User: How does a small protein grip a surface crowded with charged side chains that water already solvates well? That is the problem at this site on a bacterial UDP-glucose/GDP-mannose dehydrogenase C-terminal domain-containing protein.

The target: MNQTQRTLFVEKILNHFDNNVNGKTFALWGLAFKPRTNDMREAPAITIINTLLSKGAKIKAYDPKAVDEAKTIFGDSIEYSKNNYEALEGADALILVTEWNEFRRPDFDKIKKLLKQPVIFDGRNQYEPKRMYRRGFTYFSIGKAAEISKVITH

The starting minibinder, 70 residues long: MPRRRRPPSEAERRDIREEFIEELRENARNRLADYLEAARAGDEEAQRKTVEGFLKSKKNIFREYLRALQ

A model of the two together, with the target as the first chain:
Amino acid sequence: MNQTQRTLFVEKILNHFDNNVNGKTFALWGLAFKPRTNDMREAPAITIINTLLSKGAKIKAYDPKAVDEAKTIFGDSIEYSKNNYEALEGADALILVTEWNEFRRPDFDKIKKLLKQPVIFDGRNQYEPKRMYRRGFTYFSIGKAAEISKVITH
Amino acid sequence: MPRRRRPPSEAERRDIREEFIEELRENARNRLADYLEAARAGDEEAQRKTVEGFLKSKKNIFREYLRALQ
């Protein structure tokens, strides 16, 4: 995900919430730059988290390997979850930023149950949009012209 | 107004079964890669977590597709 894609992705998140994320909680799956590393250098998560925090949002993050590195960057400004599902509890949406294999086939019913609303912003295009719509999600991805935004339909 | 179809047709069942098999194959391929990485590092905890994750994903796949075939 290059810098332009990061900016556009964050704009999708902000637009969904009418440019007001103050007091919203976002579950973040992934912190590392890529799977199988703990490296956060140039990680998209840094841009996404900093922007959302600057607008008053709360972050609950999970990553299989990069939590210690994330703590050197963010300290206590974000919450670190023990597993991916704990991050979802009470969150307003899921943001997927690193394509870890353990995120490829979660329990989607459990995701819907734990989120306040079944909203996913997929920064890695890990899921198939038509299947996500069929599963009952409001689902956004990267580089797709056709996005499902329920606020646009009357 | 069209009535919602509950049971899939025979053609739909074939498509569902093909998708189901492909998801099982992808789950196995992706988790094997993670397992081999953990094994090369001598990380027995990561090996065990990968097997656990594989089984959980497989269960999710079965649950979704068995419902779809009803």
């Amino acid at each position: 995900m290059n810098q332009t894609q990061r900016t556009l992705f964050v704009e999708k998140i902000l637009n969904h919430f009418d440019n007001n994320v103050n007091g919203k909680t976002f579950a973040l799956w992934g912190l590392a730059f890529k799977p199988r590393t703990n490296d956060m250098r140039e990680a998209p998560a840094i841009t996404i988290i900093n922007t959302l925090l600057s607008k008053g949002a709360k972050i609950k993050a999970y990553d299989p390997k990069a939590v210690d590195e994330a703590k050197t960057i963010f300290g206590d400004s974000i919450e670190y979850s023990k597993n991916n599902y704990e991050a979802l509890e009470g969150a307003d949406a899921l943001i997927l930023v690193t394509e870890w294999n353990e995120f490829r086939r979660p329990d989607f019913d459990k995701i819907k149950k734990l989120l306040k609303q079944p909203v996913i912003f997929d920064g890695r295009n890990q899921y198939e949009p038509k299947r996500m719509y069929r599963r009952g999600f409001t689902y956004f991805s990267i580089g797709k012209a056709a996005e499902i935004s329920k606020v646009i339909t009357h | 107004m069209p009535r919602r179809r509950r049971p899939p047709s025979e053609a739909e069942r074939r498509d569902i079964r093909e998708e189901f098999i492909e998801e099982l194959r992808e789950n196995a391929r992706n988790r094997l890669a993670d397992y081999l990485e953990a094994a090369r590092a001598g990380d027995e905890e990561a090996q065990r977590k990968t097997v656990e994750g594989f089984l959980k994903s497989k269960k999710n796949i079965f649950r979704e597709y068995l419902r779809a075939l009803q």

Model: It has to offer polar partners in exchange for the water it displaces. Nothing here has been assayed; all structures and effects on binding are a model's predictions.

On the binder's first helix, E19, E23 and D34 form salt bridges with target R131, R105 and R36 respectively, while N30 and D34 hydrogen-bond to target N101. On its second helix, S57, N60 and I61 meet the target's R105 loop, E64 pairs with target R105 and R135, and R63 and R67 with target D107 and D109. Each round mutates the baseline, the best design so far.

User: What does D34→K do?

Model: The modelled interaction gets far weaker. Binder D34 pairs with target R36 and hydrogen-bonds to target N101; with lysine, no reliable binding arrangement emerges. Putting a positive charge opposite an arginine plausibly turns attraction into repulsion. D34 stays.

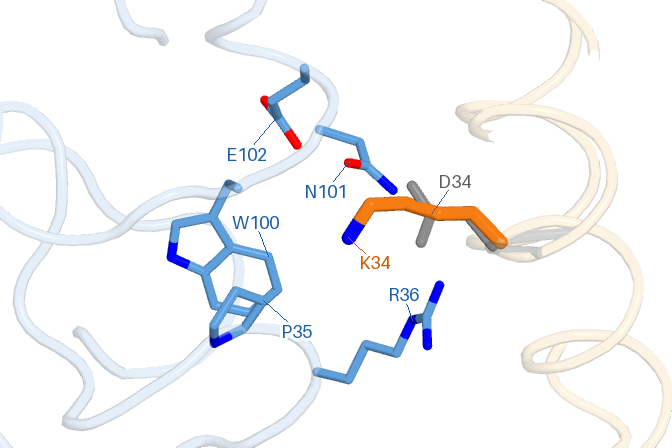
D34→K laid onto the earlier pose near target R36 and N101, with the old side chain gray, the new one orange and target residues blue. Each close-up shows one of several predicted models, with close polar atoms joined by dashes; the text goes by what most predictions agree on, which may be fewer bonds.

User: And E19→F/R31→E/Y65→R?

Model: This is a much poorer predicted binder and is dropped. In the baseline, E19 pairs with target R131, R31 grazes target N101 and E102, and Y65 has no stable partner. The variant cannot be placed with confidence. Losing the salt bridge may matter, but the mutations cannot be separated.

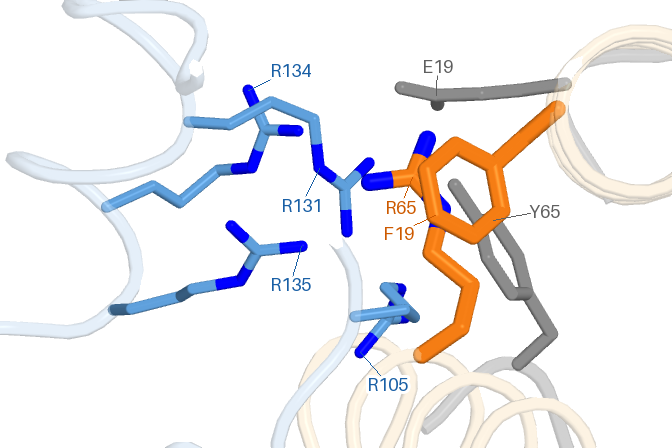
E19→F and Y65→R laid onto the earlier pose, with target R105, R131, R134 and R135.

User: What about I16→L/K49→R?

Model: The modelled interface improves, and both mutations enter the baseline. Neither position touches the target consistently, before or after, so contacts do not explain the gain. Leucine and arginine generally suit helices somewhat better than the residues they replace, which might steady the binder.

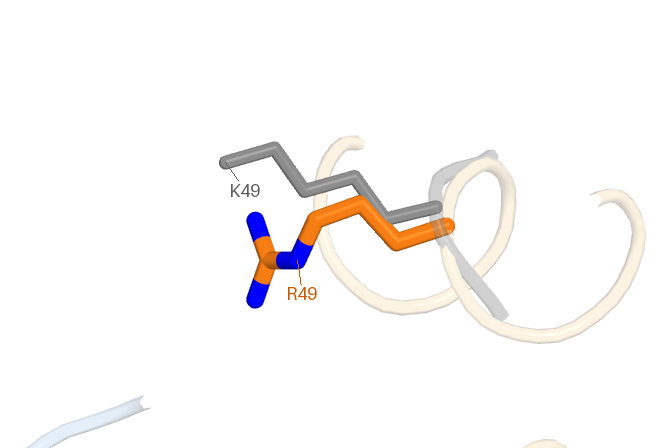
K49→R, with no target residue near enough to draw.

User: How does N30→Y fare?

Model: The predicted effect is positive, and Y30 is carried forward. On the first helix, asparagine rests against target N101 and makes a backbone hydrogen bond with it. Tyrosine lacks that bond but lies against target N101 and R104, and its broad ring may cover this patch better. Elsewhere, binder S57 gains packing against target R105 and binder R63 pairs with target D109, while binder N60 loses its hydrogen bonds to the target backbone and its packing against target P106.

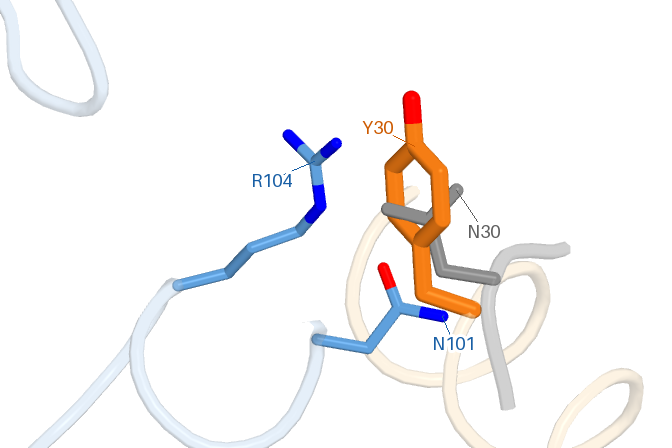
N30→Y beside target N101 and R104.

User: What happens with E22→R/I61→V?

Model: The modelled interface deteriorates sharply, so the baseline stands. Binder E22 pairs with target R131, and binder I61 leans on target R105; the variant has no dependable placement. Charge reversal on the first helix, reduced packing on the second, or both could be responsible.

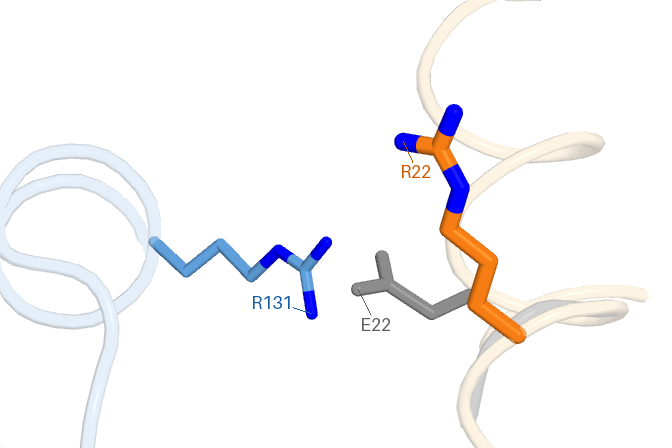
E22→R laid onto the earlier pose beside target R131.

User: And A33→I/D34→E?

Model: The predicted effect is strongly negative, and neither is kept. Glutamate preserves the charge of binder D34, yet loses the salt bridge to target R36 and only brushes target N101. Binder I33 loses alanine's faint contact with target R36. Packing also disappears between binder E23 and target R105, and between binder Y30 and target N101. The acid's length may matter, though the neighbouring isoleucine could share the blame.

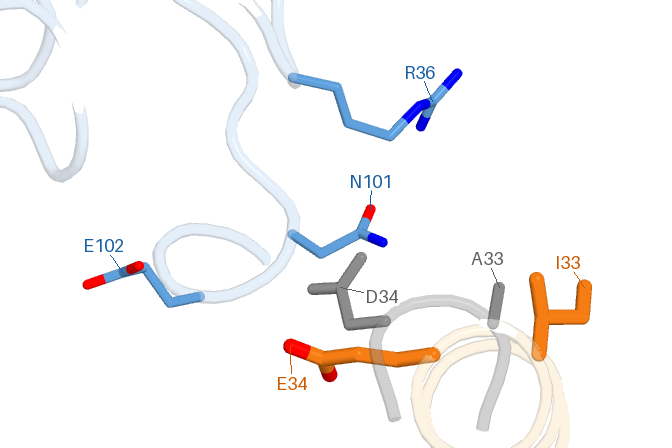
A33→I and D34→E near target R36, N101 and E102.

User: What does the round with L16→F/N60→I show?

Model: A far poorer predicted binder, leaving the baseline as it is. Binder position 16 still skims target R134, and position 60 still sits against target D107. Binder S57 loses its hydrogen bond to the backbone of target R105, but these contacts hardly explain so large a drop.

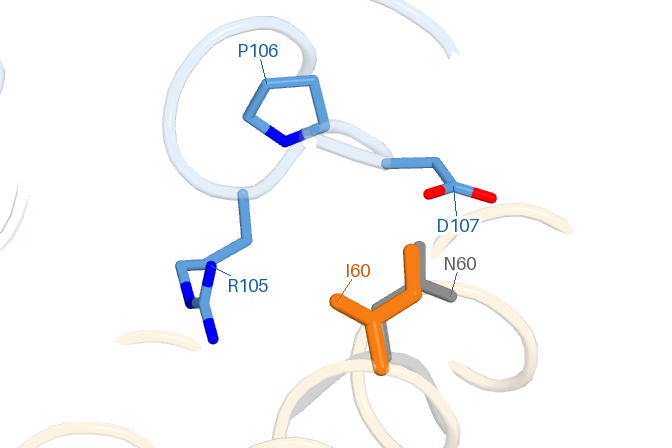
N60→I beside target R105, P106 and D107.

User: What about E19→A/E64→F?

Model: The modelled interaction becomes much weaker, and both glutamates stay. Binder E19 pairs with target R131 and R134, and binder E64 with target R105 and R135. Without them, no convincing complex forms, probably because each helix loses a counter-charge to this arginine cluster. Their separate shares are unknown.

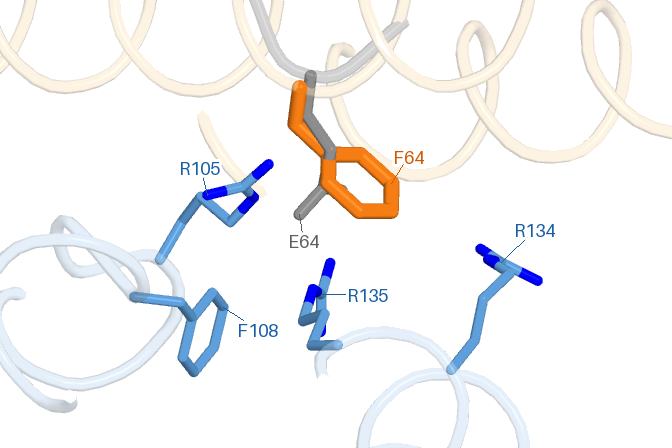
E64→F laid onto the earlier pose, with target R105, F108, R134 and R135.

User: And E22→R/R31→F/N60→D?

Model: The predicted effect is heavily negative, so the set is discarded. In the baseline these positions meet target R131, E102 and D107 respectively; the variant's placement is uncertain. Binder R22 and D60 would each face a like charge, and F31 removes a positive charge beside an acid. Any of these could contribute.

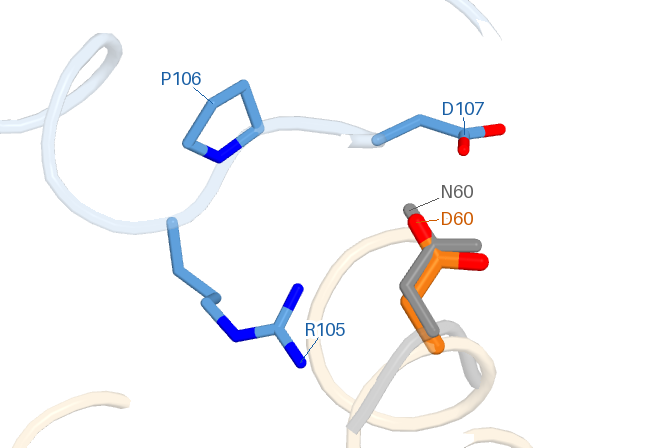
N60→D laid onto the earlier pose, with target R105, P106 and D107.

User: How about L32→G/A33→Q/N60→A?

Model: This is a better predicted binder and becomes the baseline. Where binder A33 only grazes target R36, Q33 hydrogen-bonds to target N101. Binder A60 keeps the packing against target D107, and position 32 remains without a steady partner. Binder Y30 gains a backbone hydrogen bond to target N101 and binder E37 a salt bridge to target K65, though binder S57 stops packing against target R105. The added polar contacts may explain the gain, but no single mutation can be credited.

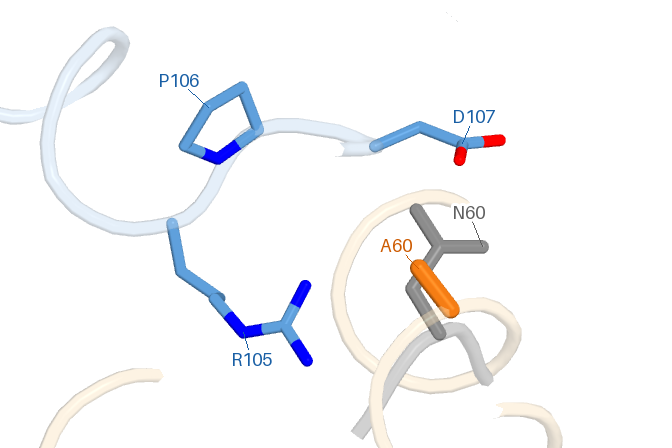
N60→A beside target R105, P106 and D107.

User: What does E22→Q do?

Model: The predicted effect is about neutral, and E22 stays. Its salt bridge to target R131 becomes a hydrogen bond, and binder E64 loses packing against target R135. A neutral polar partner seems sufficient here, perhaps because other binder acids also serve that arginine.

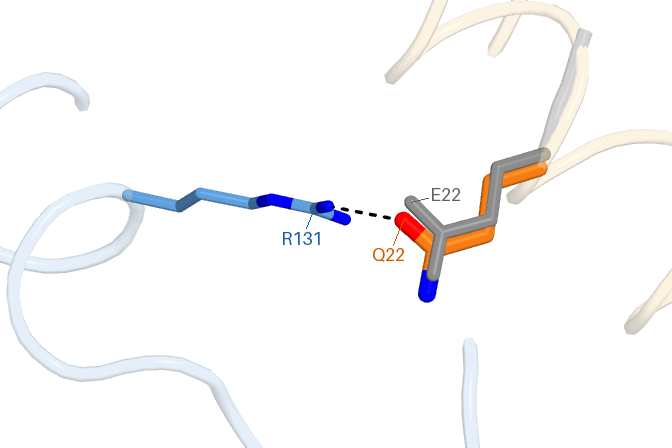
E22→Q beside target R131.

User: And E23→D?

Model: The modelled interaction is about as strong as before, so the baseline holds. Binder E23 reaches target R105, R131 and R135; the shorter aspartate keeps the salt bridges to R105 and R131. Binder E64 picks up target R131 as binder E22 lets go, and loses packing against target R135. This network appears able to exchange partners.

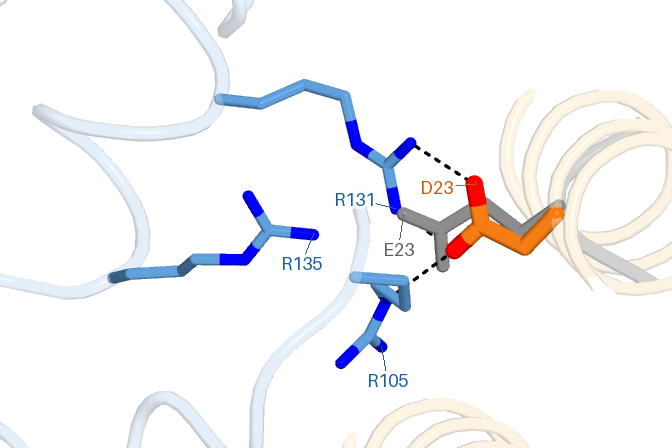
E23→D among target R105, R131 and R135.

User: What about P2→F?

Model: Predicted binding is essentially unchanged, and P2 remains. In this loop near the binder's N-terminus, neither side chain makes lasting contact with the target.

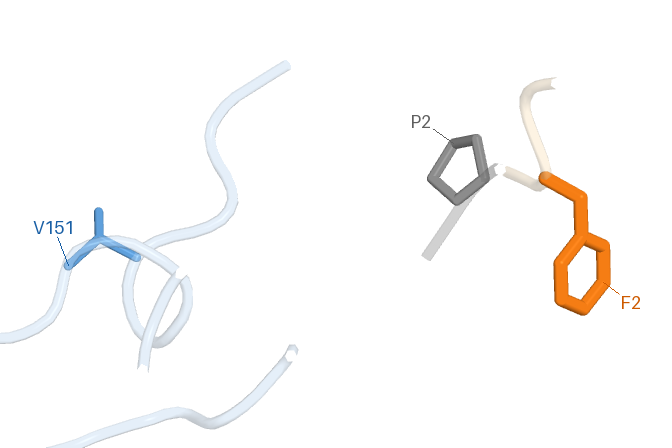
P2→F, with target V151.

User: How does E23→R/E37→T/R63→I fare?

Model: The modelled interface deteriorates severely, and none is kept. Binder R23 replaces glutamate's salt bridges with a positive charge pressed against target R135. Binder T37 loses the pairing with target R36 and K65, and binder I63 that with target D107 and D109. The binder also sits differently, plausibly because charge matching fails across the site.

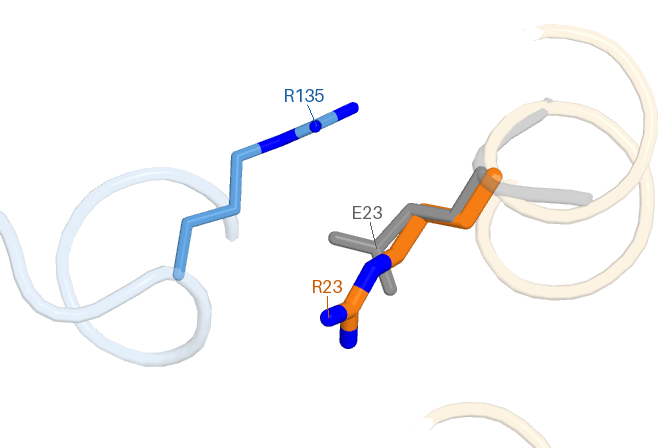
E23→R near target R135, with the old binder laid onto the new pose.

User: And A60→Y?

Model: The modelled interface comes out about level, so A60 stays. Tyrosine lies against target P106 as well as D107, and binder S57 regains packing against target R105. Meanwhile, binder Q33 moves its hydrogen bond from target N101 to R36, and binder E37 loses target K65. There seems to be room for a ring, with gains and losses cancelling.

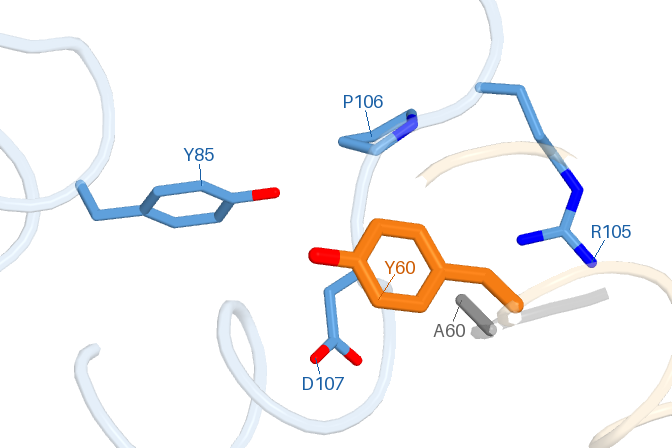
A60→Y near target Y85, R105, P106 and D107.

User: What happens with A60→R/E64→D?

Model: The modelled interaction gets weaker, and the baseline is retained. Binder R60 adds a hydrogen bond to the backbone of target R105 and packing against target P106. Binder D64 keeps target R105 but loses R135 and sits near the target's like-charged D109. Binder E19, Q33 and E37 also lose polar links to target R131, N101 and K65 respectively. The shorter acid is a plausible cause, though it is not isolated.

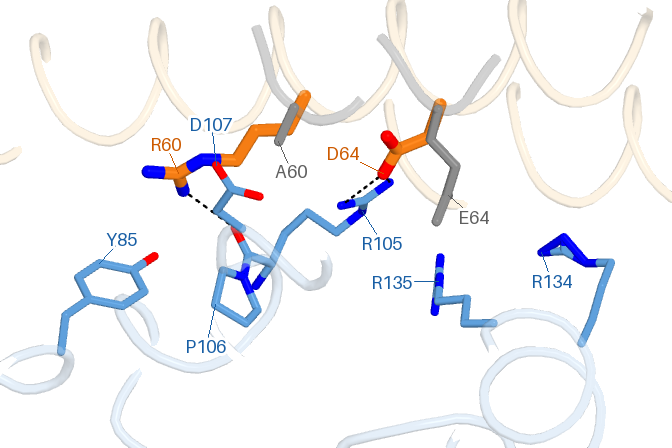
A60→R and E64→D near target R105, P106, D107 and R135.

User: What about D34→W?

Model: It is a much poorer predicted binder, and D34 stays. Tryptophan spreads over target P35, R36, W100 and N101, but gives up aspartate's salt bridge to R36 and hydrogen bond to N101. Among other shifts, binder E26 replaces E19 in pairing with target R131, and binder Y30 loses its backbone hydrogen bond to target N101. Broader packing apparently cannot substitute for this polar fit.

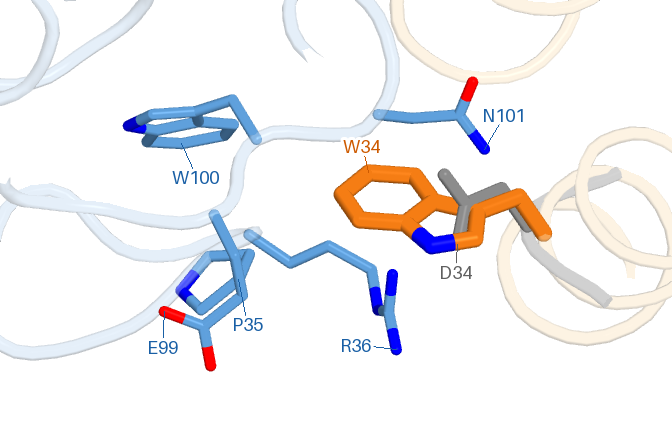
D34→W near target P35, R36, W100 and N101, with the old binder laid onto the new pose.

User: Which design is best overall?

Model: The one carrying I16→L/N30→Y/L32→G/A33→Q/K49→R/N60→A. It is a far better predicted binder than the start, with a confidently modelled interface.

Its sequence: MPRRRRPPSEAERRDLREEFIEELRENARYRGQDYLEAARAGDEEAQRRTVEGFLKSKKAIFREYLRALQ

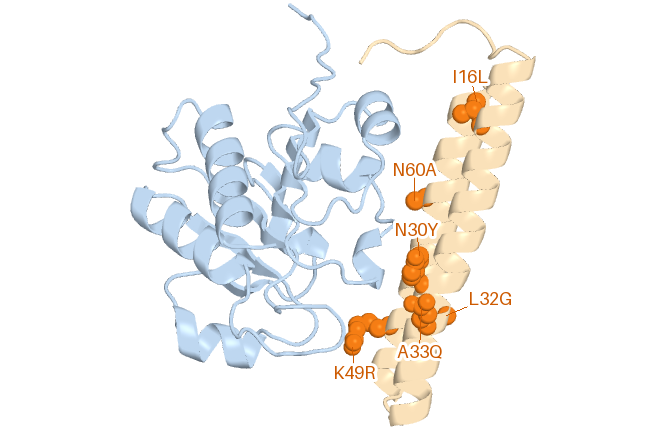
The final complex, with the target pale blue, the binder pale orange and side chains that differ from the start as orange spheres.

User: So what does this target want from a binder?

Model: The predictions favor acids facing its basic patches. Binder D34 is the clearest case, pairing with target R36 and hydrogen-bonding to target N101, with binder E37 alongside reaching target R36 and K65. Binder E19, E22, E23 and E64 meet the target's cluster of R105, R131, R134 and R135; glutamine is tolerated at 22 and aspartate at 23. Binder R63 and R67 supply positive charge for the patch formed by target D107 and D109.

Around those charges, the predictions favor an aromatic ring at binder position 30, against target N101 and R104. The best design also has polar Q33 bonding to target N101, and S57 and I61 holding target R105, although none of these is tested alone. Binder position 60 accepts alanine or tyrosine.

The predictions disfavor positive charges opposite the target's arginines and trading salt bridges for hydrophobic bulk. Changing the acid's length at binder position 34 or 64 also looks risky, though that evidence comes only from combined mutations.